The target, a bacterial DUF3224 domain-containing protein: MTTSDLPDGYRRATGSFEVTMNPHPPYDTTDGISLGRVTINKRFQGDLEATSVVEMLGAMTSVKGSAGYVAIERIVGTLESRSGSFVLQHSGTMTRGEAQLTVSVVPDTGTGELKGIAGKMTIDISNGKHTFTLDYILSGDP
The starting binder, a 65-residue minibinder: VKVNLNPKQRKILEKALEIQKEKGIEPEDFSELLSEMSEVVGSSEEDLDDIKVILTYLFASKFVI

Co-folded model of the target and the binder:
Amino acid sequence: MTTSDLPDGYRRATGSFEVTMNPHPPYDTTDGISLGRVTINKRFQGDLEATSVVEMLGAMTSVKGSAGYVAIERIVGTLESRSGSFVLQHSGTMTRGEAQLTVSVVPDTGTGELKGIAGKMTIDISNGKHTFTLDYILSGDP
Amino acid sequence: VKVNLNPKQRKILEKALEIQKEKGIEPEDFSELLSEMSEVVGSSEEDLDDIKVILTYLFASKFVI
């Protein structure tokens, strides 16, 4: 895969991941709208060799195809030979079937060799396989 | 996608999947599925909590996350 289409200084990491969900009882189901929490464990392979824990809060509605979630995810491991950790934030909506998802690095959450990391992740699920693309830059280099 | 559930919850999940298939109920139809499940599993506070955990998982598993 080439990175010639990325902004200057950006790198592209790709790979796959596995998900294990730990659902909790919803904390509010007023008027048929369910607000719930799911703790998610991920294991990444590829250009990112890491694990993560996600805390997801979701709003589930009775309107087909309408829902939303936010999440905070801390990734710990090795990104293209650099060890450390960083935090992603998720914001996703579905509006009567139309989806929008943003997954971004939370500012100043990089540690170790990942200090100064910024970027965005995209996620694809095809045939049950979860894959990611992380476009990132390390702005804290000495 | 894997899910961590205790044995009772796993049986509830199996039943929920059967009901969805048999009746064509979508995970986003939370109230309808809860009602159907309570008739089969039970309606005690503990039973309803376990059903709600399963419904939360089924709904969440449809998100790209």

The binder sat against a face built largely from the target's strands. Much of that surface was nonpolar: Met21 and Pro23 near one edge, Met56, Met60, Ala67 and Tyr69 across the middle, and Leu101, Ile123 and Ile125 further along. A loop carrying Lys64 added a positive charge. Three parts of the binder did most of the work. Its first strand, residues 2 to 4, paired with the target around Val19 to Asn22. Its third helix laid Lys52, Val53, Tyr57 and Phe59 over the prolines and methionines. Its C-terminal tail, Phe63 to Ile65, covered the nonpolar middle.

Every structure and every effect on binding described here was computed by a prediction model, not measured, and is best read as a reasonable guess. An edit such as p.Val3Glu replaces the binder's Val3 with Glu; substitutions always fall in the binder. Each variant was built on the current lead, the best design up to that point, and compared with it.

The first variant was p.Val3Glu/p.Asn4Trp/p.Phe59Ile. In the starting design, Val3 lay against target Met21 and Pro23. Asn4 paired with the backbone of Met21 and hydrogen-bonded to Asn22, while Phe59 covered Met60 and Ala67. The variant came out far behind in the prediction, so the starting design remained the current lead. Glu3 kept only slight contact with the target, Trp4 kept the backbone pairing but lost the hydrogen bond to Asn22, and Ile59 reached only Met60. A likely contributor was the charge of Glu3, a poor match for nonpolar Met21 and Pro23.

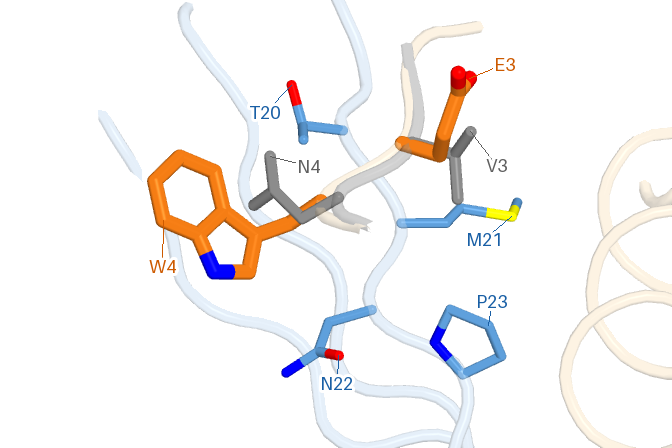
p.Val3Glu and p.Asn4Trp, with target residues Thr20, Met21, Asn22 and Pro23; old side chains are gray, new ones orange and the target blue. Throughout, dashed lines are the polar contacts of just the one model drawn; the text goes by what most predictions agree on, which may be fewer bonds.

Next came p.Val3Thr/p.Asn4His/p.Phe63Leu. Phe63, in the tail, had rested on target Met56, Ala67 and Tyr69; Val3 and Asn4 had the strand contacts just described. This variant was predicted to bind far worse and was dropped. Thr3 gained a side-chain hydrogen bond to the backbone of Met21, but His4 lost both the backbone pairing and the bond to Asn22, and Leu63 no longer touched Ala67. The lost strand pairing probably mattered, though the three changes cannot be separated.

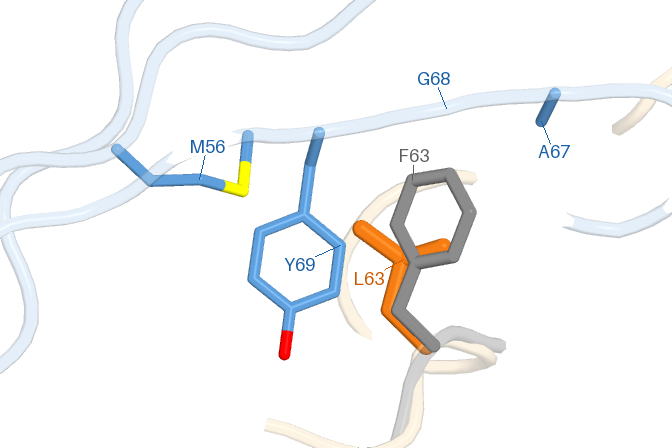
p.Phe63Leu, with target residues Met56, Ala67, Gly68 and Tyr69.

The variant p.Lys2Asp/p.Tyr57Trp/p.Phe59Tyr changed one strand residue and two helix residues. Lys2 had paired with the backbone of target Val19 and Met21 and lain on Thr20. Tyr57 had covered Met21 and Pro23, and Phe59 had covered Met60 and Ala67. It was predicted to bind much more weakly, and the lead stayed put. Yet all three new residues kept the old contacts, and Tyr59 even added side-chain hydrogen bonds to the backbone of Thr61 and Ser66. Val3 did lose its contact with Met21, but the contacts do not readily account for so large a drop.

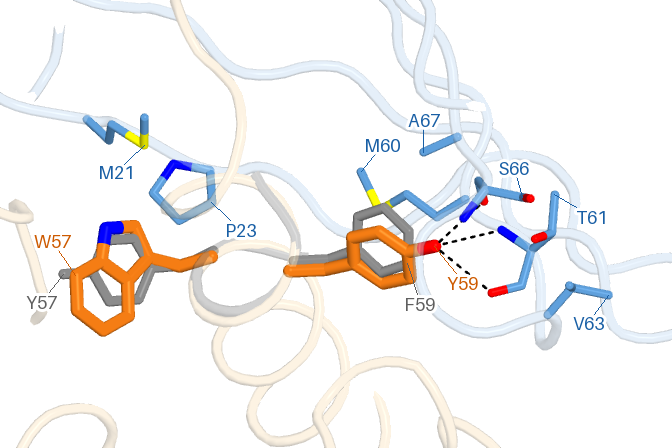
p.Tyr57Trp and p.Phe59Tyr, with target residues Met21, Pro23, Met60, Thr61, Val63, Ser66 and Ala67.

In p.Phe30Gln/p.Met37Thr/p.Ser61Lys, two substitutions fell in the second helix and one at the end of the third. Phe30 had leaned on target Ser34, Met37 had no steady contact with the target, and Ser61 only grazed Met21. The variant was expected to be a stronger binder and became the current lead, carrying all three substitutions forward. Gln30 touched Ser34 only lightly, and the other two positions looked much as before. The contacts do not explain the gain. One possibility is that a large aromatic side chain had little to win beside a small polar serine.

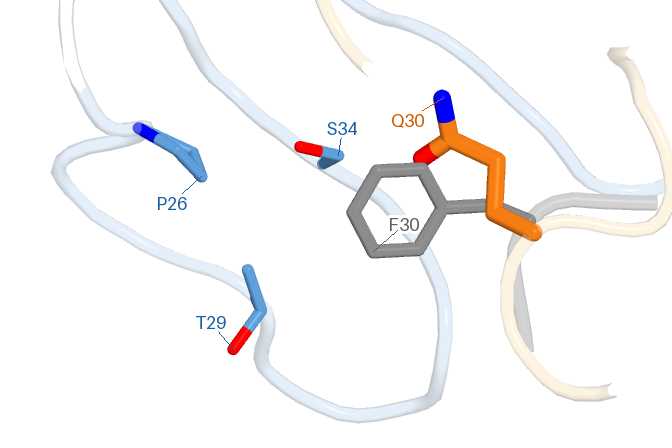
p.Phe30Gln, with target residues Pro26, Thr29 and Ser34.

The variant p.Asp49Arg/p.Lys52Arg/p.Thr56Tyr loaded the third helix with larger side chains. Asp49 had no steady contact, Lys52 lay on target Pro26, and Thr56 made only light contacts around Pro23 and Met60. The variant was expected to be a weaker binder, and the lead was kept. This was despite a busier interface: Arg49 met Pro25, Arg52 added Thr29, and Tyr56 spread over Ser34 to Val38, Gly58 and Met60, with side-chain hydrogen bonds to the backbone of Gly36 and Gly58. Meanwhile Phe63 lost its contact with Met56, so the added bulk may have disturbed packing elsewhere.

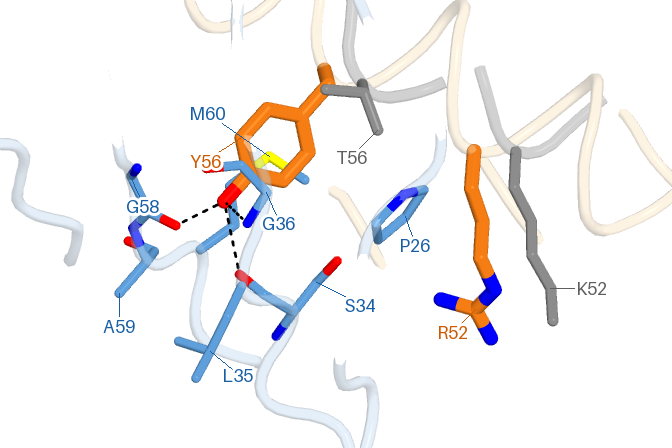
p.Lys52Arg and p.Thr56Tyr, with target residues Pro26, Ser34, Leu35, Gly36, Gly58, Ala59 and Met60.

With p.Val1Met/p.Val40Ile/p.Phe63Leu, the nonpolar character stayed and only size and shape changed. Val1 had touched target Met21, Val40 had no steady contact, and Phe63 in this lead covered Met56, Ala67, Gly68 and Tyr69. Taken together, the changes were predicted to be harmless, neither gaining nor losing noticeably, and the lead was unchanged. Met1 extended onto Val19 as well as Met21, while Leu63 held only Met56. A gain at one end may have offset a loss at the other, but the combination cannot show it.

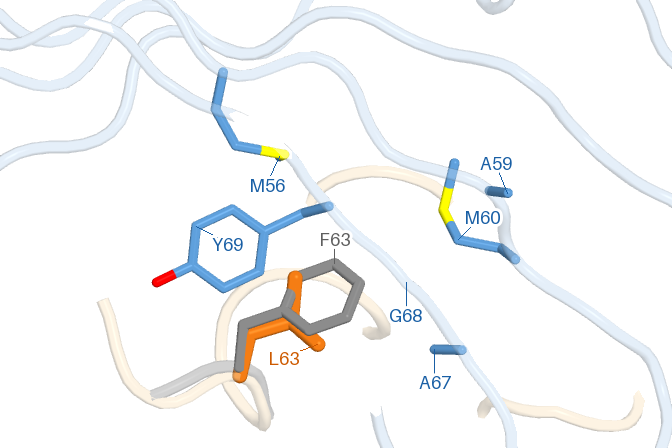
p.Phe63Leu, with target residues Met56, Ala59, Met60, Ala67, Gly68 and Tyr69.

The variant p.Glu28Tyr/p.Lys61Gly/p.Phe63Trp came next. Glu28 had sat against target Lys64, with a side-chain hydrogen bond to the backbone of Gly65. Lys61 only grazed Met21, and Phe63 filled the patch around Met56 and Tyr69. The prediction put this variant far behind, and it was set aside. Trp63 kept every old contact and added Gly92, Thr93 and Met94, but its neighbor Val64 lost its backbone hydrogen bond to Tyr69 and its packing against Leu101. The larger ring may have cost the tail its fit.

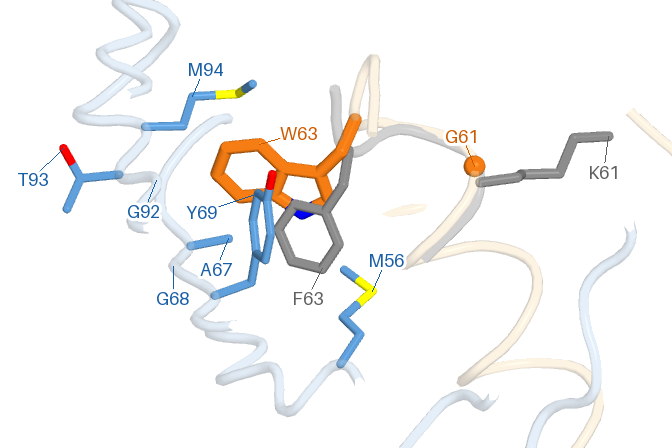
p.Lys61Gly and p.Phe63Trp, with target residues Met56, Ala67, Gly68, Tyr69, Gly92, Thr93 and Met94.

In p.Glu28Met/p.Thr56Ser/p.Phe59Pro, Glu28 again began beside target Lys64 and Gly65, Thr56 made light contacts, and Phe59 covered Met60 and Ala67. The variant was predicted to bind worse, and the lead stood. Met28 touched Gly65 but no longer Lys64, Ser56 still made only light contacts, and Pro59 kept Met60 alone. Proline usually disrupts a helix, which is a plausible reason for at least part of the loss.

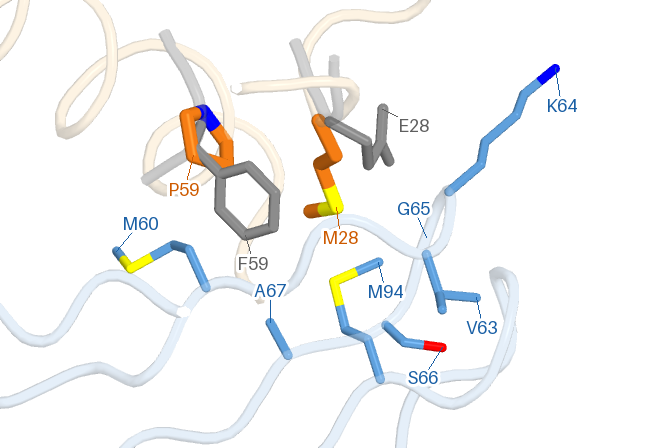
p.Glu28Met and p.Phe59Pro, with target residues Met60, Val63, Lys64, Gly65, Ser66, Ala67 and Met94.

The variant p.Lys2Tyr/p.Leu5Lys/p.Phe59Leu returned to the strand. Lys2 had paired with the backbone of target Val19 and Met21, Leu5 brushed Pro23, and Phe59 covered Met60 and Ala67. Predicted to be strongly harmful, the combination was not carried forward. Tyr2 moved onto Pro23 and gave up its backbone pairing, Asn4 lost its own pairing with Met21, and Lys5 had no steady contact. Leu59 held only Met60. The loosened strand probably outweighed a new salt bridge between the binder's Glu26 and target Lys64.

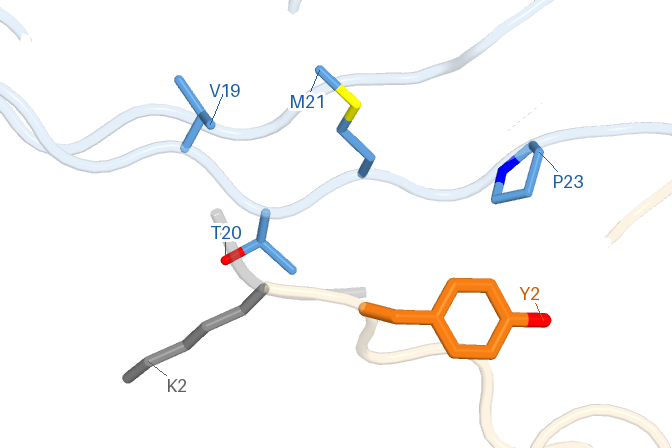
p.Lys2Tyr, with target residues Val19, Thr20, Met21 and Pro23.

Next was p.Glu28Trp/p.Lys61Arg/p.Ile65Asp. Glu28 had its contacts with target Lys64 and Gly65, Lys61 grazed Met21, and Ile65 nestled among Ile40, Met56 and Tyr69. This variant came out behind in the prediction, leaving the lead in place. Trp28 gained ground, touching Val63, Lys64, Gly65 and Met94 and hydrogen-bonding through its side chain to the backbone of Val63 and Ser66. Asp65, however, gave up all three of its predecessor's contacts and only brushed Ile125, and Val64 lost its hydrogen bond to Tyr69. A negative charge is likely to sit badly among nonpolar side chains.

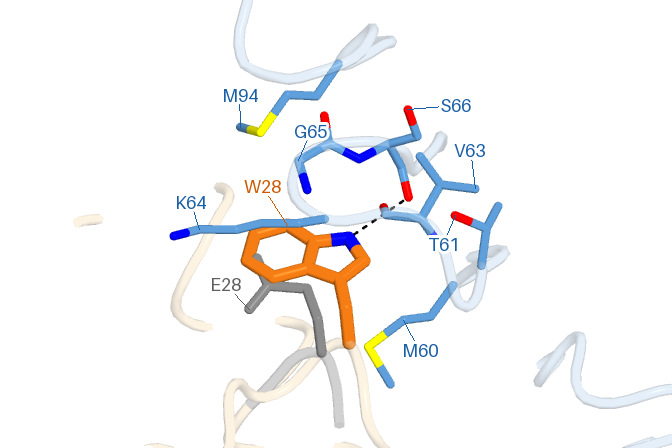
p.Glu28Trp, with target residues Met60, Thr61, Val63, Lys64, Gly65, Ser66 and Met94.

The variant p.Val1Met/p.Ser31Glu/p.Phe59Asn paired a substitution seen earlier with two new ones. Val1 touched target Met21, Ser31 had no steady contact, and Phe59 lay on Met60 and Ala67. It was predicted to bind more tightly, and all three substitutions joined the current lead. Met1 reached both Val19 and Met21, Glu31 stayed clear of the target, and Asn59 kept Met60 but released Ala67. Elsewhere, the binder's Glu26 formed a salt bridge with target Lys64, an attraction of opposite charges that may have helped. No single substitution can be given the credit.

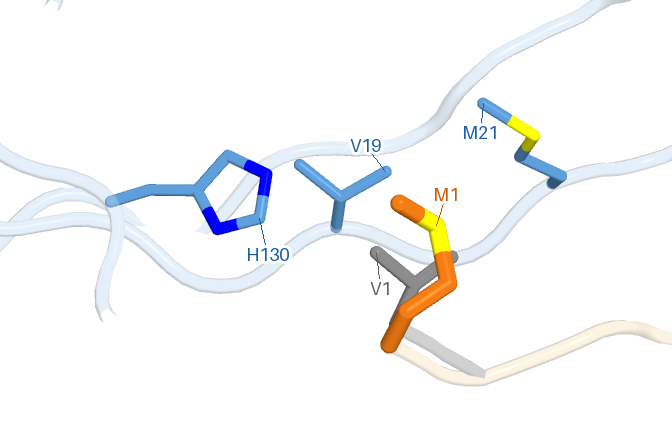
p.Val1Met, with target residues Val19, Met21 and His130.

In p.Lys2Arg/p.Leu5Phe/p.Phe63Ala, Lys2 started from its backbone pairing and its contact with target Thr20, and Leu5 from a light touch on Pro23. Phe63, in the new lead, covered Met56, Ala67, Gly68, Tyr69 and Met94. The variant was predicted to bind more weakly, and it was discarded. Arg2 preserved the strand contacts and Phe5 settled on Pro23, but Ala63 kept only Tyr69. Losing so large a nonpolar side chain is a reasonable explanation.

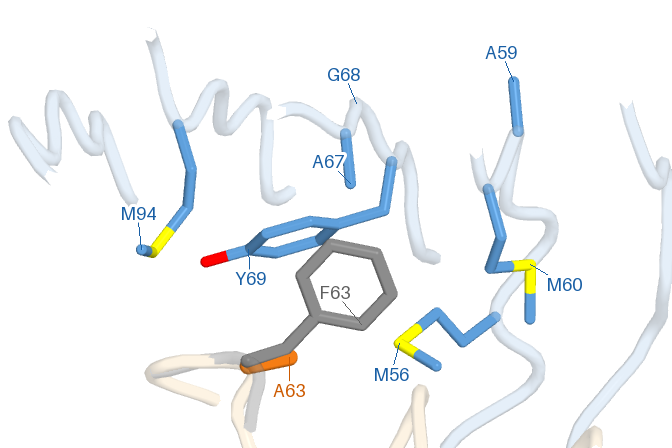
p.Phe63Ala, with target residues Met56, Ala59, Met60, Ala67, Gly68, Tyr69 and Met94.

The variant p.Val53Ser/p.Lys61Val/p.Val64Ser made two nonpolar positions polar and one charged position nonpolar. Val53 had rested on target Pro23 and Pro25, and Lys61 grazed Met21. Val64 combined a backbone hydrogen bond to Tyr69 with packing on Leu101, Ile123 and Ile125. The result was expected to be a weaker binder, so the lead held. Ser53 shifted to His24, Val61 still only grazed Met21, and Ser64 kept the backbone bond but none of its packing. Serine is probably too small and polar for that nonpolar site.

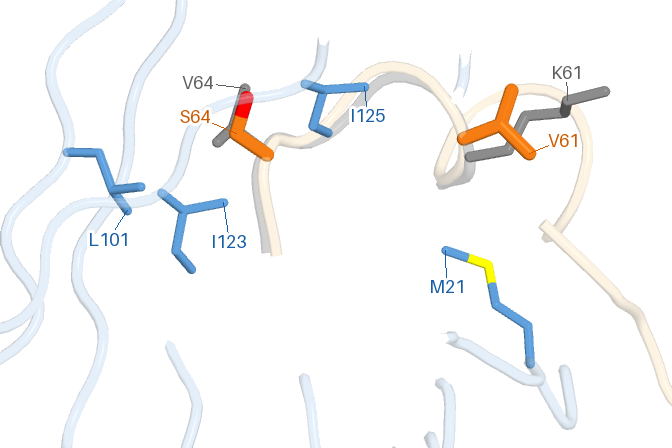
p.Lys61Val and p.Val64Ser, with target residues Met21, Leu101, Ile123 and Ile125.

With p.Lys2Glu/p.Glu26Asp/p.Phe63Tyr, the old residues were Lys2 in the paired strand, Glu26 in its salt bridge with target Lys64, and Phe63 on its broad nonpolar patch. The variant was predicted to bind far worse, and nothing was carried forward. Glu2 kept the backbone pairing. Tyr63 gained side-chain hydrogen bonds to the backbone of Ala59 and Gly68 but lost Met94. Asp26 had no steady contact at all; its shorter side chain may not have reached Lys64.

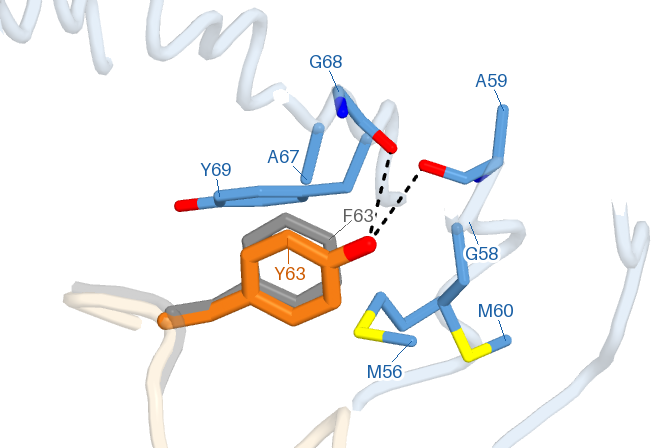
p.Phe63Tyr, with target residues Met56, Gly58, Ala59, Met60, Ala67, Gly68 and Tyr69.

The variant p.Lys52Arg/p.Ala60Lys/p.Phe63Tyr began from Lys52 on target Pro26, Ala60 in light contact with Met21, Val38, Met56 and Met60, and Phe63 on its usual patch. It came out behind in the prediction, and the lead remained. Arg52 stayed on Pro26, Lys60 packed against Met21, and Tyr63 kept Met56, Ala67 and Tyr69 but not Gly68 or Met94. Tyr57 also lost Pro23. A long charged side chain at 60 may have crowded this nonpolar region.

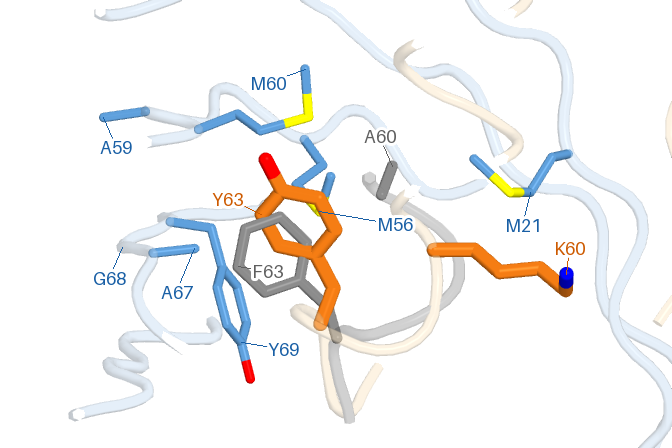
p.Ala60Lys and p.Phe63Tyr, with target residues Met21, Met56, Ala59, Met60, Ala67, Gly68 and Tyr69.

In p.Lys2Leu/p.Asn4Ala/p.Tyr57Ile, Lys2 and Asn4 both paired with the target backbone, Asn4 also hydrogen-bonded to Asn22, and Tyr57 covered Met21 and Pro23. The variant was predicted to bind much worse, and the lead was retained. Leu2 and Ala4 kept the backbone pairing, and Ile57 still touched Met21 and Pro23. What disappeared was the hydrogen bond to Asn22, which alanine's side chain cannot make, along with Val3's contact with Met21. Those losses may explain part of the drop.

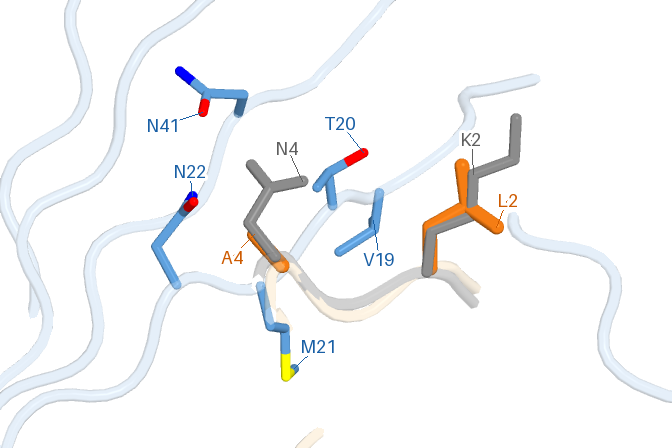
p.Lys2Leu and p.Asn4Ala, with target residues Val19, Thr20, Met21, Asn22 and Asn41.

The best design overall was therefore the lead carrying p.Val1Met/p.Phe30Gln/p.Ser31Glu/p.Met37Thr/p.Phe59Asn/p.Ser61Lys, predicted to bind far better than the starting design: MKVNLNPKQRKILEKALEIQKEKGIEPEDQEELLSETSEVVGSSEEDLDDIKVILTYLNAKKFVI

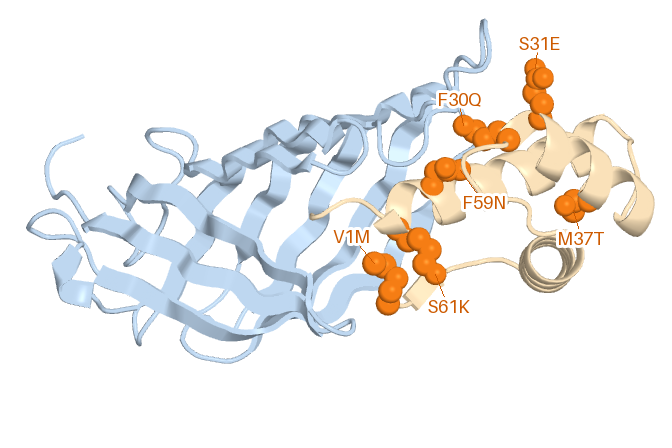
The whole complex, with the target in pale blue, the binder in pale orange and the side chains that differ from the start as orange spheres.

What did this target want from a binder? The predictions favored a first strand that kept its pairing with target Val19 and Met21, with Lys at 2, a nonpolar Val at 3 and Asn at 4 to bond with Asn22. Every variant altering these positions fell behind, even some that kept the pairing, so pairing alone did not seem to be enough. Met at 1 was compatible with the best design, though its own contribution was never isolated.

On the third helix, the predictions favored keeping Lys52, Val53 and Tyr57 over the target's proline-rich edge, and small residues at 56 and 60. Position 59 was less obvious: Asn belonged to a successful combination, while Ile, Tyr, Pro and Leu appeared only in losing ones. In the tail, Phe63 suited the patch around Met56, Ala67 and Tyr69. Leu there was tolerated in one combination and not in another, while Ala, Trp and Tyr always came with losses. Val64 and Ile65 called for nonpolar side chains beside Leu101, Ile123, Ile125, Ile40 and Met56. Near Lys64, the acids Glu26 and Glu28 looked worth keeping.

The things to avoid were charge or strong polarity in the nonpolar tail, proline in the helix, and bulk added merely to collect contacts: Tyr56, Trp28 and Trp63 all gained contacts in variants that lost ground. Because substitutions were always tested in groups, these are preferences to test one at a time, not settled rules.